# Minibinder mutations against a PPOX class F420-dependent enzyme

The target was a PPOX class F420-dependent enzyme from Mycobacteriaceae.

Target sequence: MRLNQAARQVIGEGVNATLVTLSPKGNPQVSAVWVGLEETPRGDELVTGHLKEHVKVKNMRQQSLVVVGIFDPNPDHWEGVVRPFLRLTGTATVEEADIVELERKLAKAVGNPEIDWPPSGYENGYLTRIHIDKVGGMGPWDAGPGTRMTDIVHDR

Starting binder sequence: MLSKAERLQKMAKAAAVFQRILPEIERVMKEAGDENFVIPPDYSYNIRGIDLDNEEVQKQLFLEILDELVKAR

Every structure and outcome here came from computational prediction, and none was measured in an assay.

## The binder's first helix

Step 1 made the mutation A12V in the binder's first helix, where alanine rested against the target's R87. It was predicted to weaken binding, so the starting sequence remained the working design. Valine kept the R87 contact and also reached the target's V67. The added contact does not explain the loss, though valine's branch close to the backbone may have sat poorly in a helix.

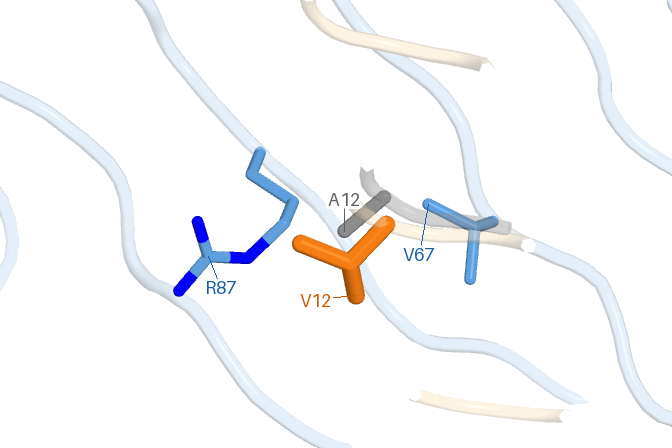
A12V is shown with the target's V67 and R87, with the old side chain in gray, the new one in orange and target residues in blue. These views use one predicted model apiece and draw its polar contacts as dashes; the text goes by what most predictions agree on, which may be fewer bonds.

Step 2 tried R7N, shortening a binder arginine that lay against the target's L22. The calculation found little difference, and the mutation was not kept. Asparagine still touched that leucine, which suggests that the contact needed neither arginine's length nor its charge.

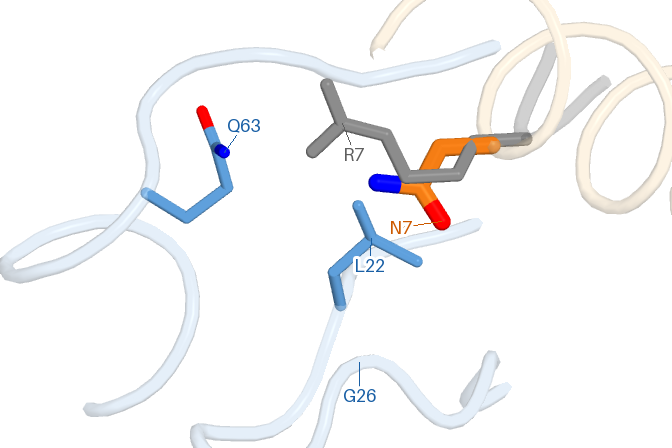
R7N is shown beside the target's L22, G26 and Q63.

In step 3, A16Y replaced a binder alanine that touched the target's F85. This was predicted to strengthen binding, and Y16 entered the working design. Tyrosine met both F85 and F71 on the target, while the binder's Q19 gained a hydrogen bond to the target's T18. The ring probably helped by covering aromatic surface beyond the reach of a methyl group.

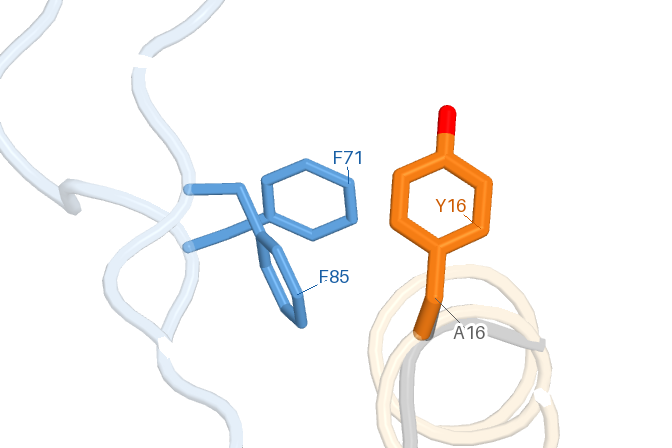
A16Y is shown with the target's F71 and F85.

Step 4 combined A14G, Y16N and F18V. The binder's A14 had grazed the target's T18, V20 and V30, Y16 had lain against F71 and F85, and F18 against V30. The calculation strongly disfavored the set, and it was discarded. No reliable bound arrangement emerged, so there were no new contacts to inspect. Losing the tyrosine ring and loosening the helix with glycine were both plausible causes.

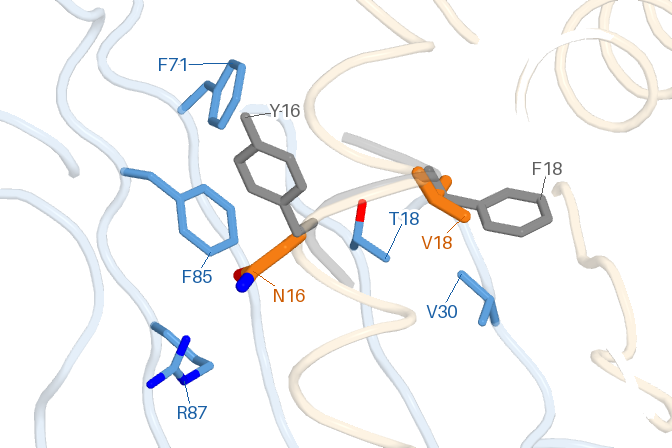
Y16N and F18V are shown among the target's T18, V30, F71, F85 and R87.

Step 5 introduced L8K where the binder's leucine met the target's L65. Predicted binding hardly moved, and leucine stayed. Lysine also leaned on L65, presumably because the hydrocarbon part of its side chain could stand in for leucine.

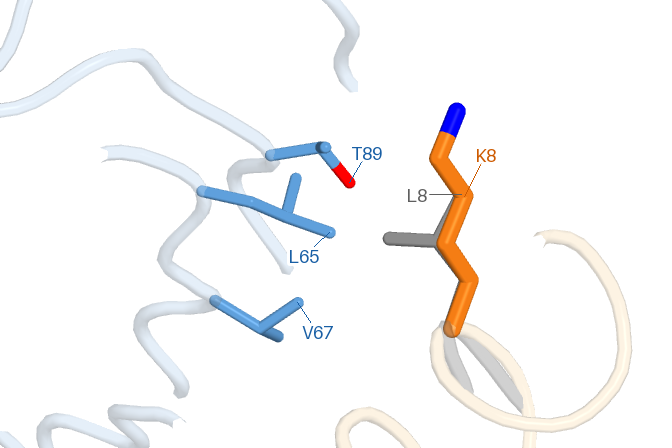
L8K is shown near the target's L65, V67 and T89.

Step 6 tested F18V alone, removing the binder ring that touched the target's V30. The calculation was indifferent, and the working design was unchanged. Valine retained V30 and also reached the target's T18. The ring therefore seemed dispensable, which pointed toward A14G or Y16N as the trouble in step 4.

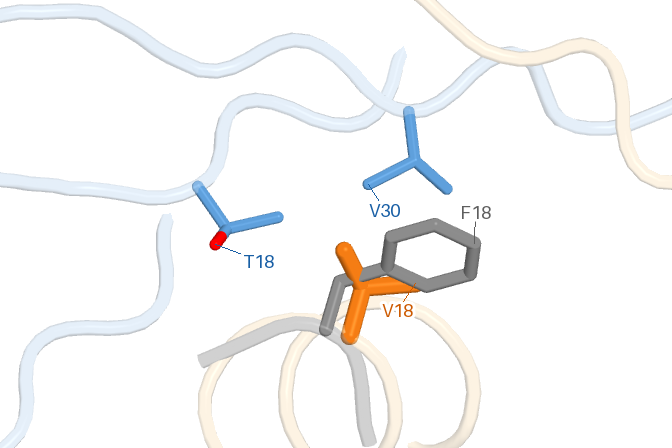
F18V is shown with the target's T18 and V30.

## The strand, the loop and the neighboring helix

Step 7 made N46D in the binder strand that paired with the target's backbone. The asparagine had formed a hydrogen bond with the target's Q29. The mutation was neither favored nor disfavored and was set aside. Aspartate, which is similar in shape and can also accept a hydrogen bond from glutamine, preserved the interaction.

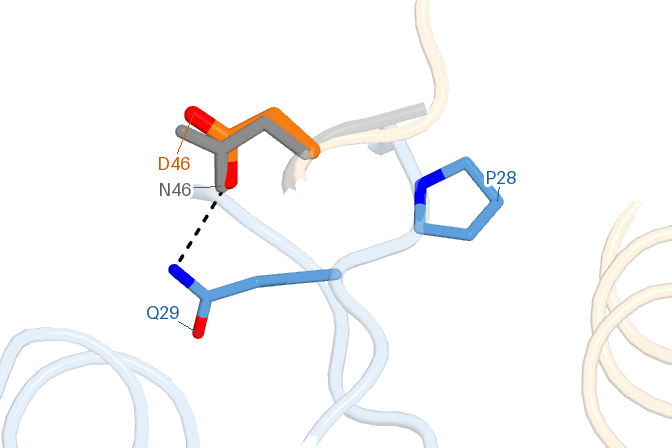
N46D is shown beside the target's P28 and Q29.

Step 8 brought together A15M, F18Q and V38Y. The binder's A15 had only brushed the target's T18, V20, V67, G69 and F85, while F18 touched V30 and the loop residue V38 touched N112 and I115. The trio was predicted to weaken binding severely and was dropped. The model could not place this binder with confidence. Methionine may have overfilled the space around position 15, but its effect could not be separated from the others.

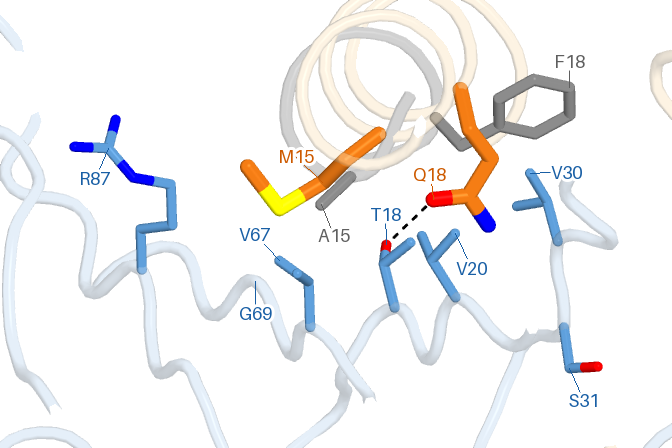
A15M and F18Q are shown with the target's T18, V20, V30, S31, V67, G69 and R87.

Step 9 placed P41H in the binder loop just before the strand. Proline had nestled against the target's W34 and W117, with a backbone hydrogen bond to K56. The calculation favored histidine, and it joined the working design. H41 kept both tryptophan contacts and formed a hydrogen bond to the target's E103, although the backbone bond to K56 was no longer seen. A ring that could both lie against aromatic residues and donate a hydrogen bond apparently suited this mixed site.

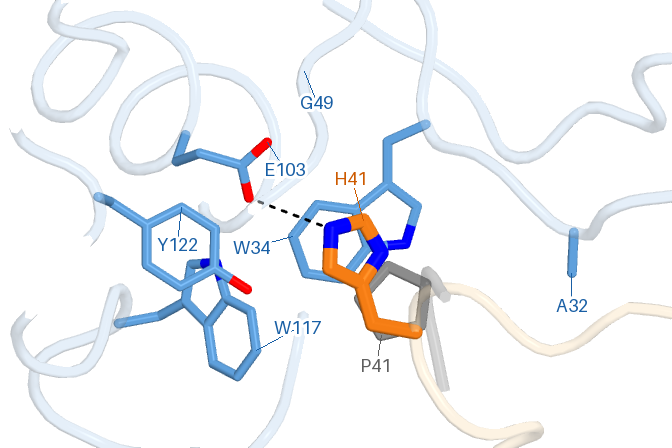
P41H is shown among the target's A32, W34, G49, E103, W117 and Y122.

Step 10 returned to the binder alanine beside the target's R87, this time with A12F. Predicted binding stayed about level, so alanine was retained. Phenylalanine touched the target's V67 and R87, just as valine had. Since this larger residue was tolerated, bulk alone could not explain step 1, and valine's shape or poor fit to a helix looked more likely.

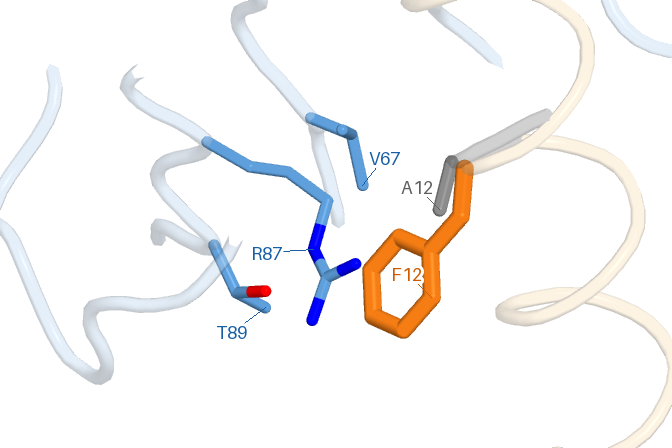
A12F is shown with the target's V67, R87 and T89.

## The helix face on the target's strands

Step 11 combined M11Y, Q19M and I47W. The binder's M11 had spread across the target's V20, T21, L22, L65, V66 and V67. Q19 had fitted among the target's A17, T18, G69, I70, F71 and F85, hydrogen bonding to T18 and the F71 backbone. I47 had touched the target's P28 and V30, with a backbone bond to P28.

Together the mutations were heavily disfavored by the calculation, and none was kept. Y11 left methionine's patch and touched only the target's P28. M19 retained most of glutamine's neighbors without its hydrogen bonds, and W47 kept the backbone bond but no longer packed against P28. The losses at positions 11 and 19 were likely contributors, though neither was tested alone.

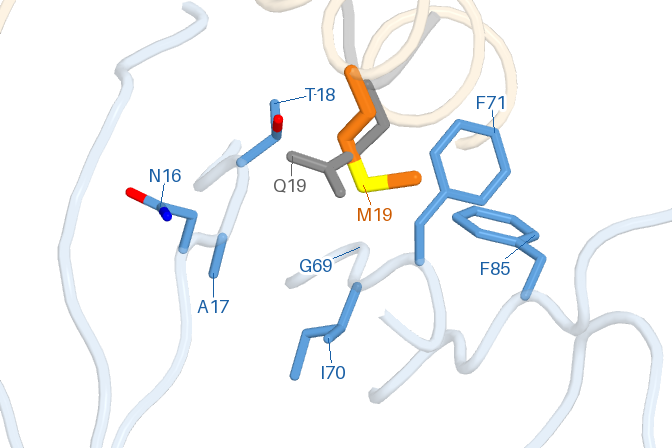
Q19M is shown with the target's N16, A17, T18, G69, I70, F71 and F85.

In step 12, F18N put a small polar residue in place of the binder ring on the target's V30. The prediction was essentially unchanged, and phenylalanine stayed. Asparagine touched V30 and hydrogen bonded to the target's T18. Together with F18V, this suggested that the position accepted quite different chemistries.

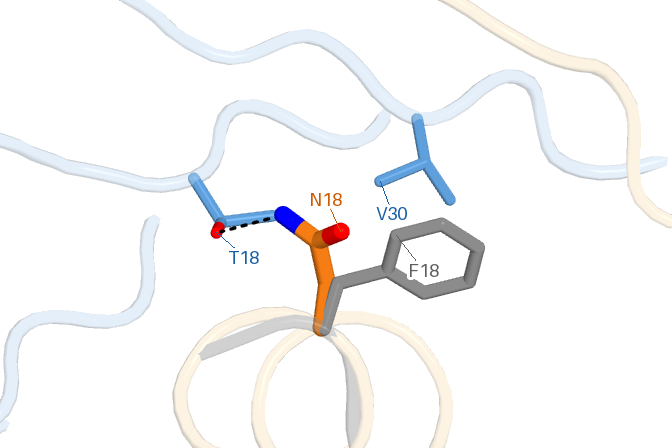
F18N is shown beside the target's T18 and V30.

Step 13 joined L8K, M11Y and R20H. The binder's L8 had touched the target's L65, M11 had covered the patch around V20 and V67, and R20 had rested on F71. Binding was predicted to weaken sharply, and the set was rejected. The binder shifted, leaving K8 and H20 without stable contacts and separating Y16 from the target's F71. Y11 stayed on most of methionine's patch and hydrogen bonded to the target's L65 backbone. Because L8K had been tolerated earlier, one possible reading was that the rigid tyrosine displaced the helix, although R20H could also have contributed.

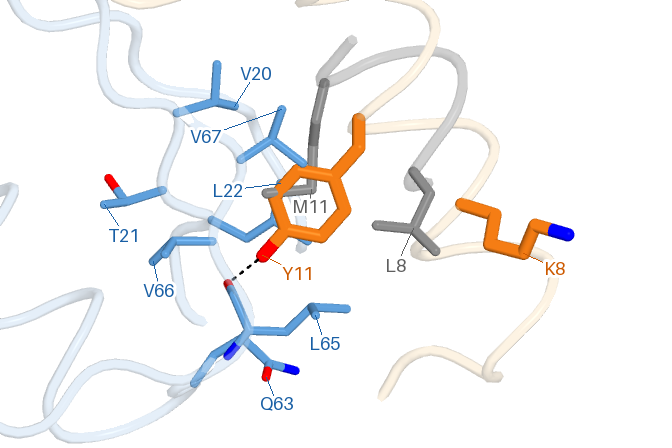
M11Y and L8K are shown with the target's V20, T21, L22, Q63, L65, V66 and V67.

Step 14 tried L8V at the binder's contact with the target's L65. It made no appreciable difference to the calculation and was not carried forward. Valine held on to L65 and added the target's T89. As with lysine in step 5, a modest hydrocarbon contact seemed sufficient here.

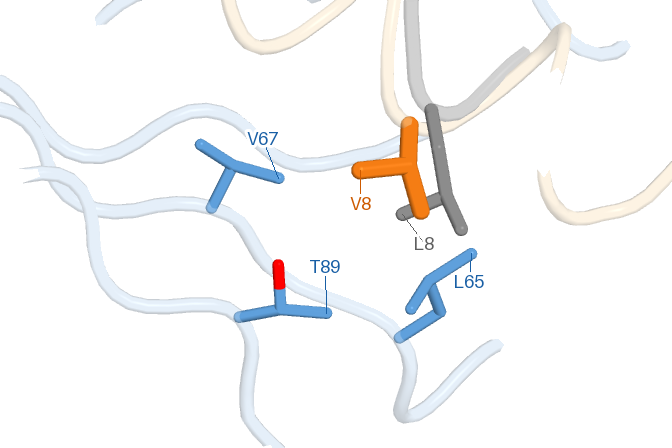
L8V is shown near the target's L65, V67 and T89.

## The helix and strand together

Step 15 made A15G, Y16G and Y45E. The binder's A15 had lightly touched the target's surface around V20 and G69, Y16 had contacted F71, F85 and M138, and Y45 had paired backbones with V30. The calculation disfavored this combination by a wide margin, and it was abandoned. G15 merely grazed the target's V20 and V30, G16 had no lasting contact, and E45 kept the backbone pairing. Adjacent glycines probably cost both packing and helix stability, but a contribution from Y45E could not be excluded.

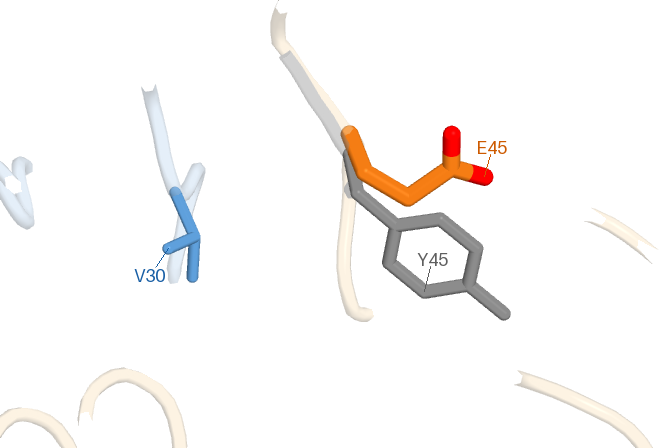
Y45E is shown with the target's V30.

Step 16 combined L22E, N46I and I47V. The binder's L22 had skimmed the target's A32, N46 had hydrogen bonded to Q29, and I47 had lain against P28 and V30. Weaker binding was predicted, so the working design stood. E22 only brushed the target's T18 and A32, I46 touched Q29 without a hydrogen bond, and V47 stayed on P28 but lost V30. These small losses along the strand may have added up, with the new charge at position 22 another possible factor.

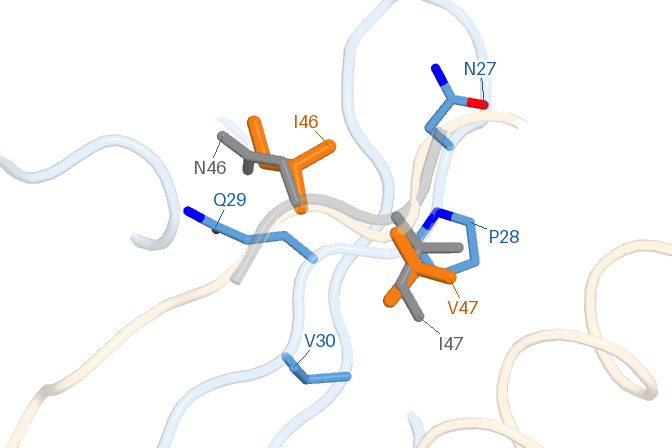
I47V and N46I are shown beside the target's N27, P28, Q29 and V30.

Step 17 tested R20M, replacing the binder arginine that leaned on the target's F71. The calculation showed no real preference, and arginine remained. Methionine made the same contact, suggesting that a long, flexible side chain served here with or without a charge.

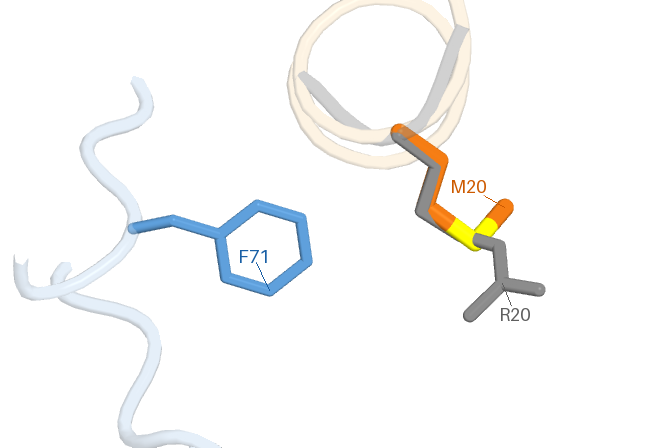
R20M is shown with the target's F71.

Step 18 made A15V alone, at the binder alanine that lightly touched the target's T18, V20, V67, G69 and F85. This mutation was predicted to weaken binding greatly and was discarded. Valine pressed against all of those residues and the target's R87, while the binder's M11, Y16 and Q19 lost contact with the target's T21, M138 and A17, respectively. The likely explanation was crowding that disturbed how the helix sat. Alanine's light contacts had apparently reflected a close fit with little room to spare.

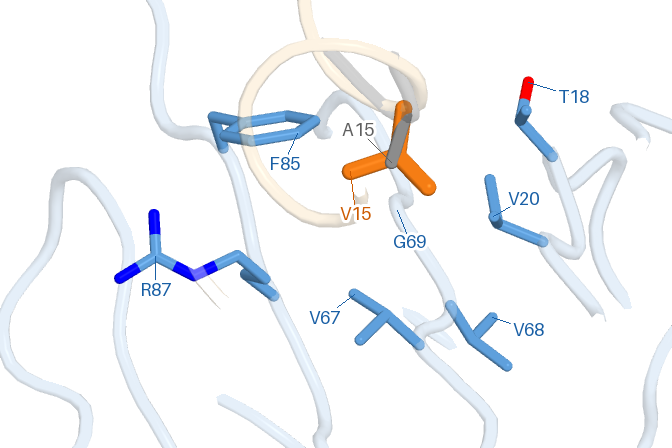
A15V is shown among the target's T18, V20, V67, V68, G69, F85 and R87.

Step 19 combined L22K, N46D and R48K. The binder's L22 had just reached the target's A32, N46 had hydrogen bonded to Q29, and R48 had grazed N27. The set was favored by the calculation, and all three mutations entered the working design. K22 hydrogen bonded to the target's A17 backbone, D46 kept the Q29 bond, and K48 made no persistent contact. The binder's F18 also gained contacts with the target's T18, S31 and A32. Since N46D had been neutral earlier, the new bond from K22 was a plausible source of the gain, but L22K was never tested alone.

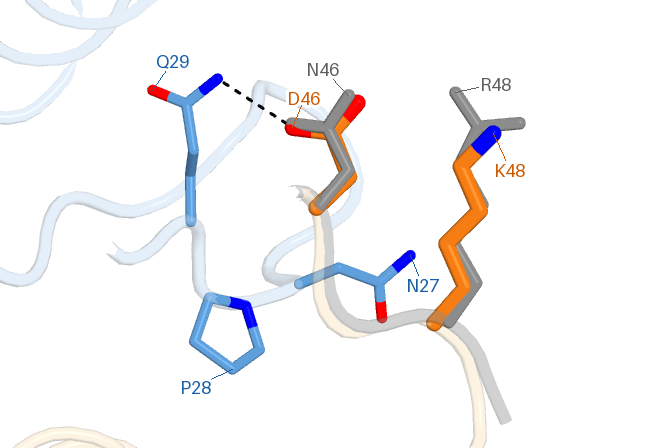
N46D and R48K are shown with the target's N27, P28 and Q29.

## What the target wants from a binder

The best design carried A16Y, L22K, P41H, N46D and R48K. It was predicted to bind far more strongly than the starting binder, and its interface was modelled with confidence.

Final binder sequence: MLSKAERLQKMAKAAYVFQRIKPEIERVMKEAGDENFVIPHDYSYDIKGIDLDNEEVQKQLFLEILDELVKAR

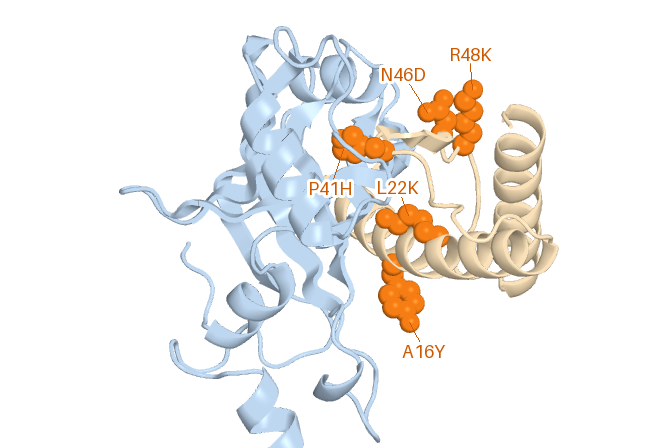
The whole final complex is shown with the target in pale blue, the binder in pale orange and the side chains that differ from the start as orange spheres.

The predictions favored a helix seated closely on the target's strands, with alanine at binder position 15 and an aromatic tyrosine at 16 against the target's F71, F85 and M138. They also supported keeping the flexible, nonpolar M11 across the target's V20 and V67 patch and the hydrogen-bonding Q19 beside its T18, although those two were only changed in combinations.

Beside the helix, the favored designs paired the backbone of binder residues 43, 45 and 47 with the target's A32, V30 and P28. Histidine suited binder position 41, contacting the target's W34 and W117 while bonding to E103. Asparagine or aspartate served at 46 opposite the target's Q29, and lysine at 22, reaching the target's A17 backbone, belonged to a favored set. Binder positions 7, 8, 18 and 20 tolerated the single substitutions tried.

The clearest mutations to avoid were valine at binder position 12 and especially at 15. Combinations that put tyrosine at 11, put glycine in the first helix or removed the ring at 16 also fared badly in the predictions. Extra contacts alone were a poor guide, and the calculation tended to favor those that left the helix and strand in place.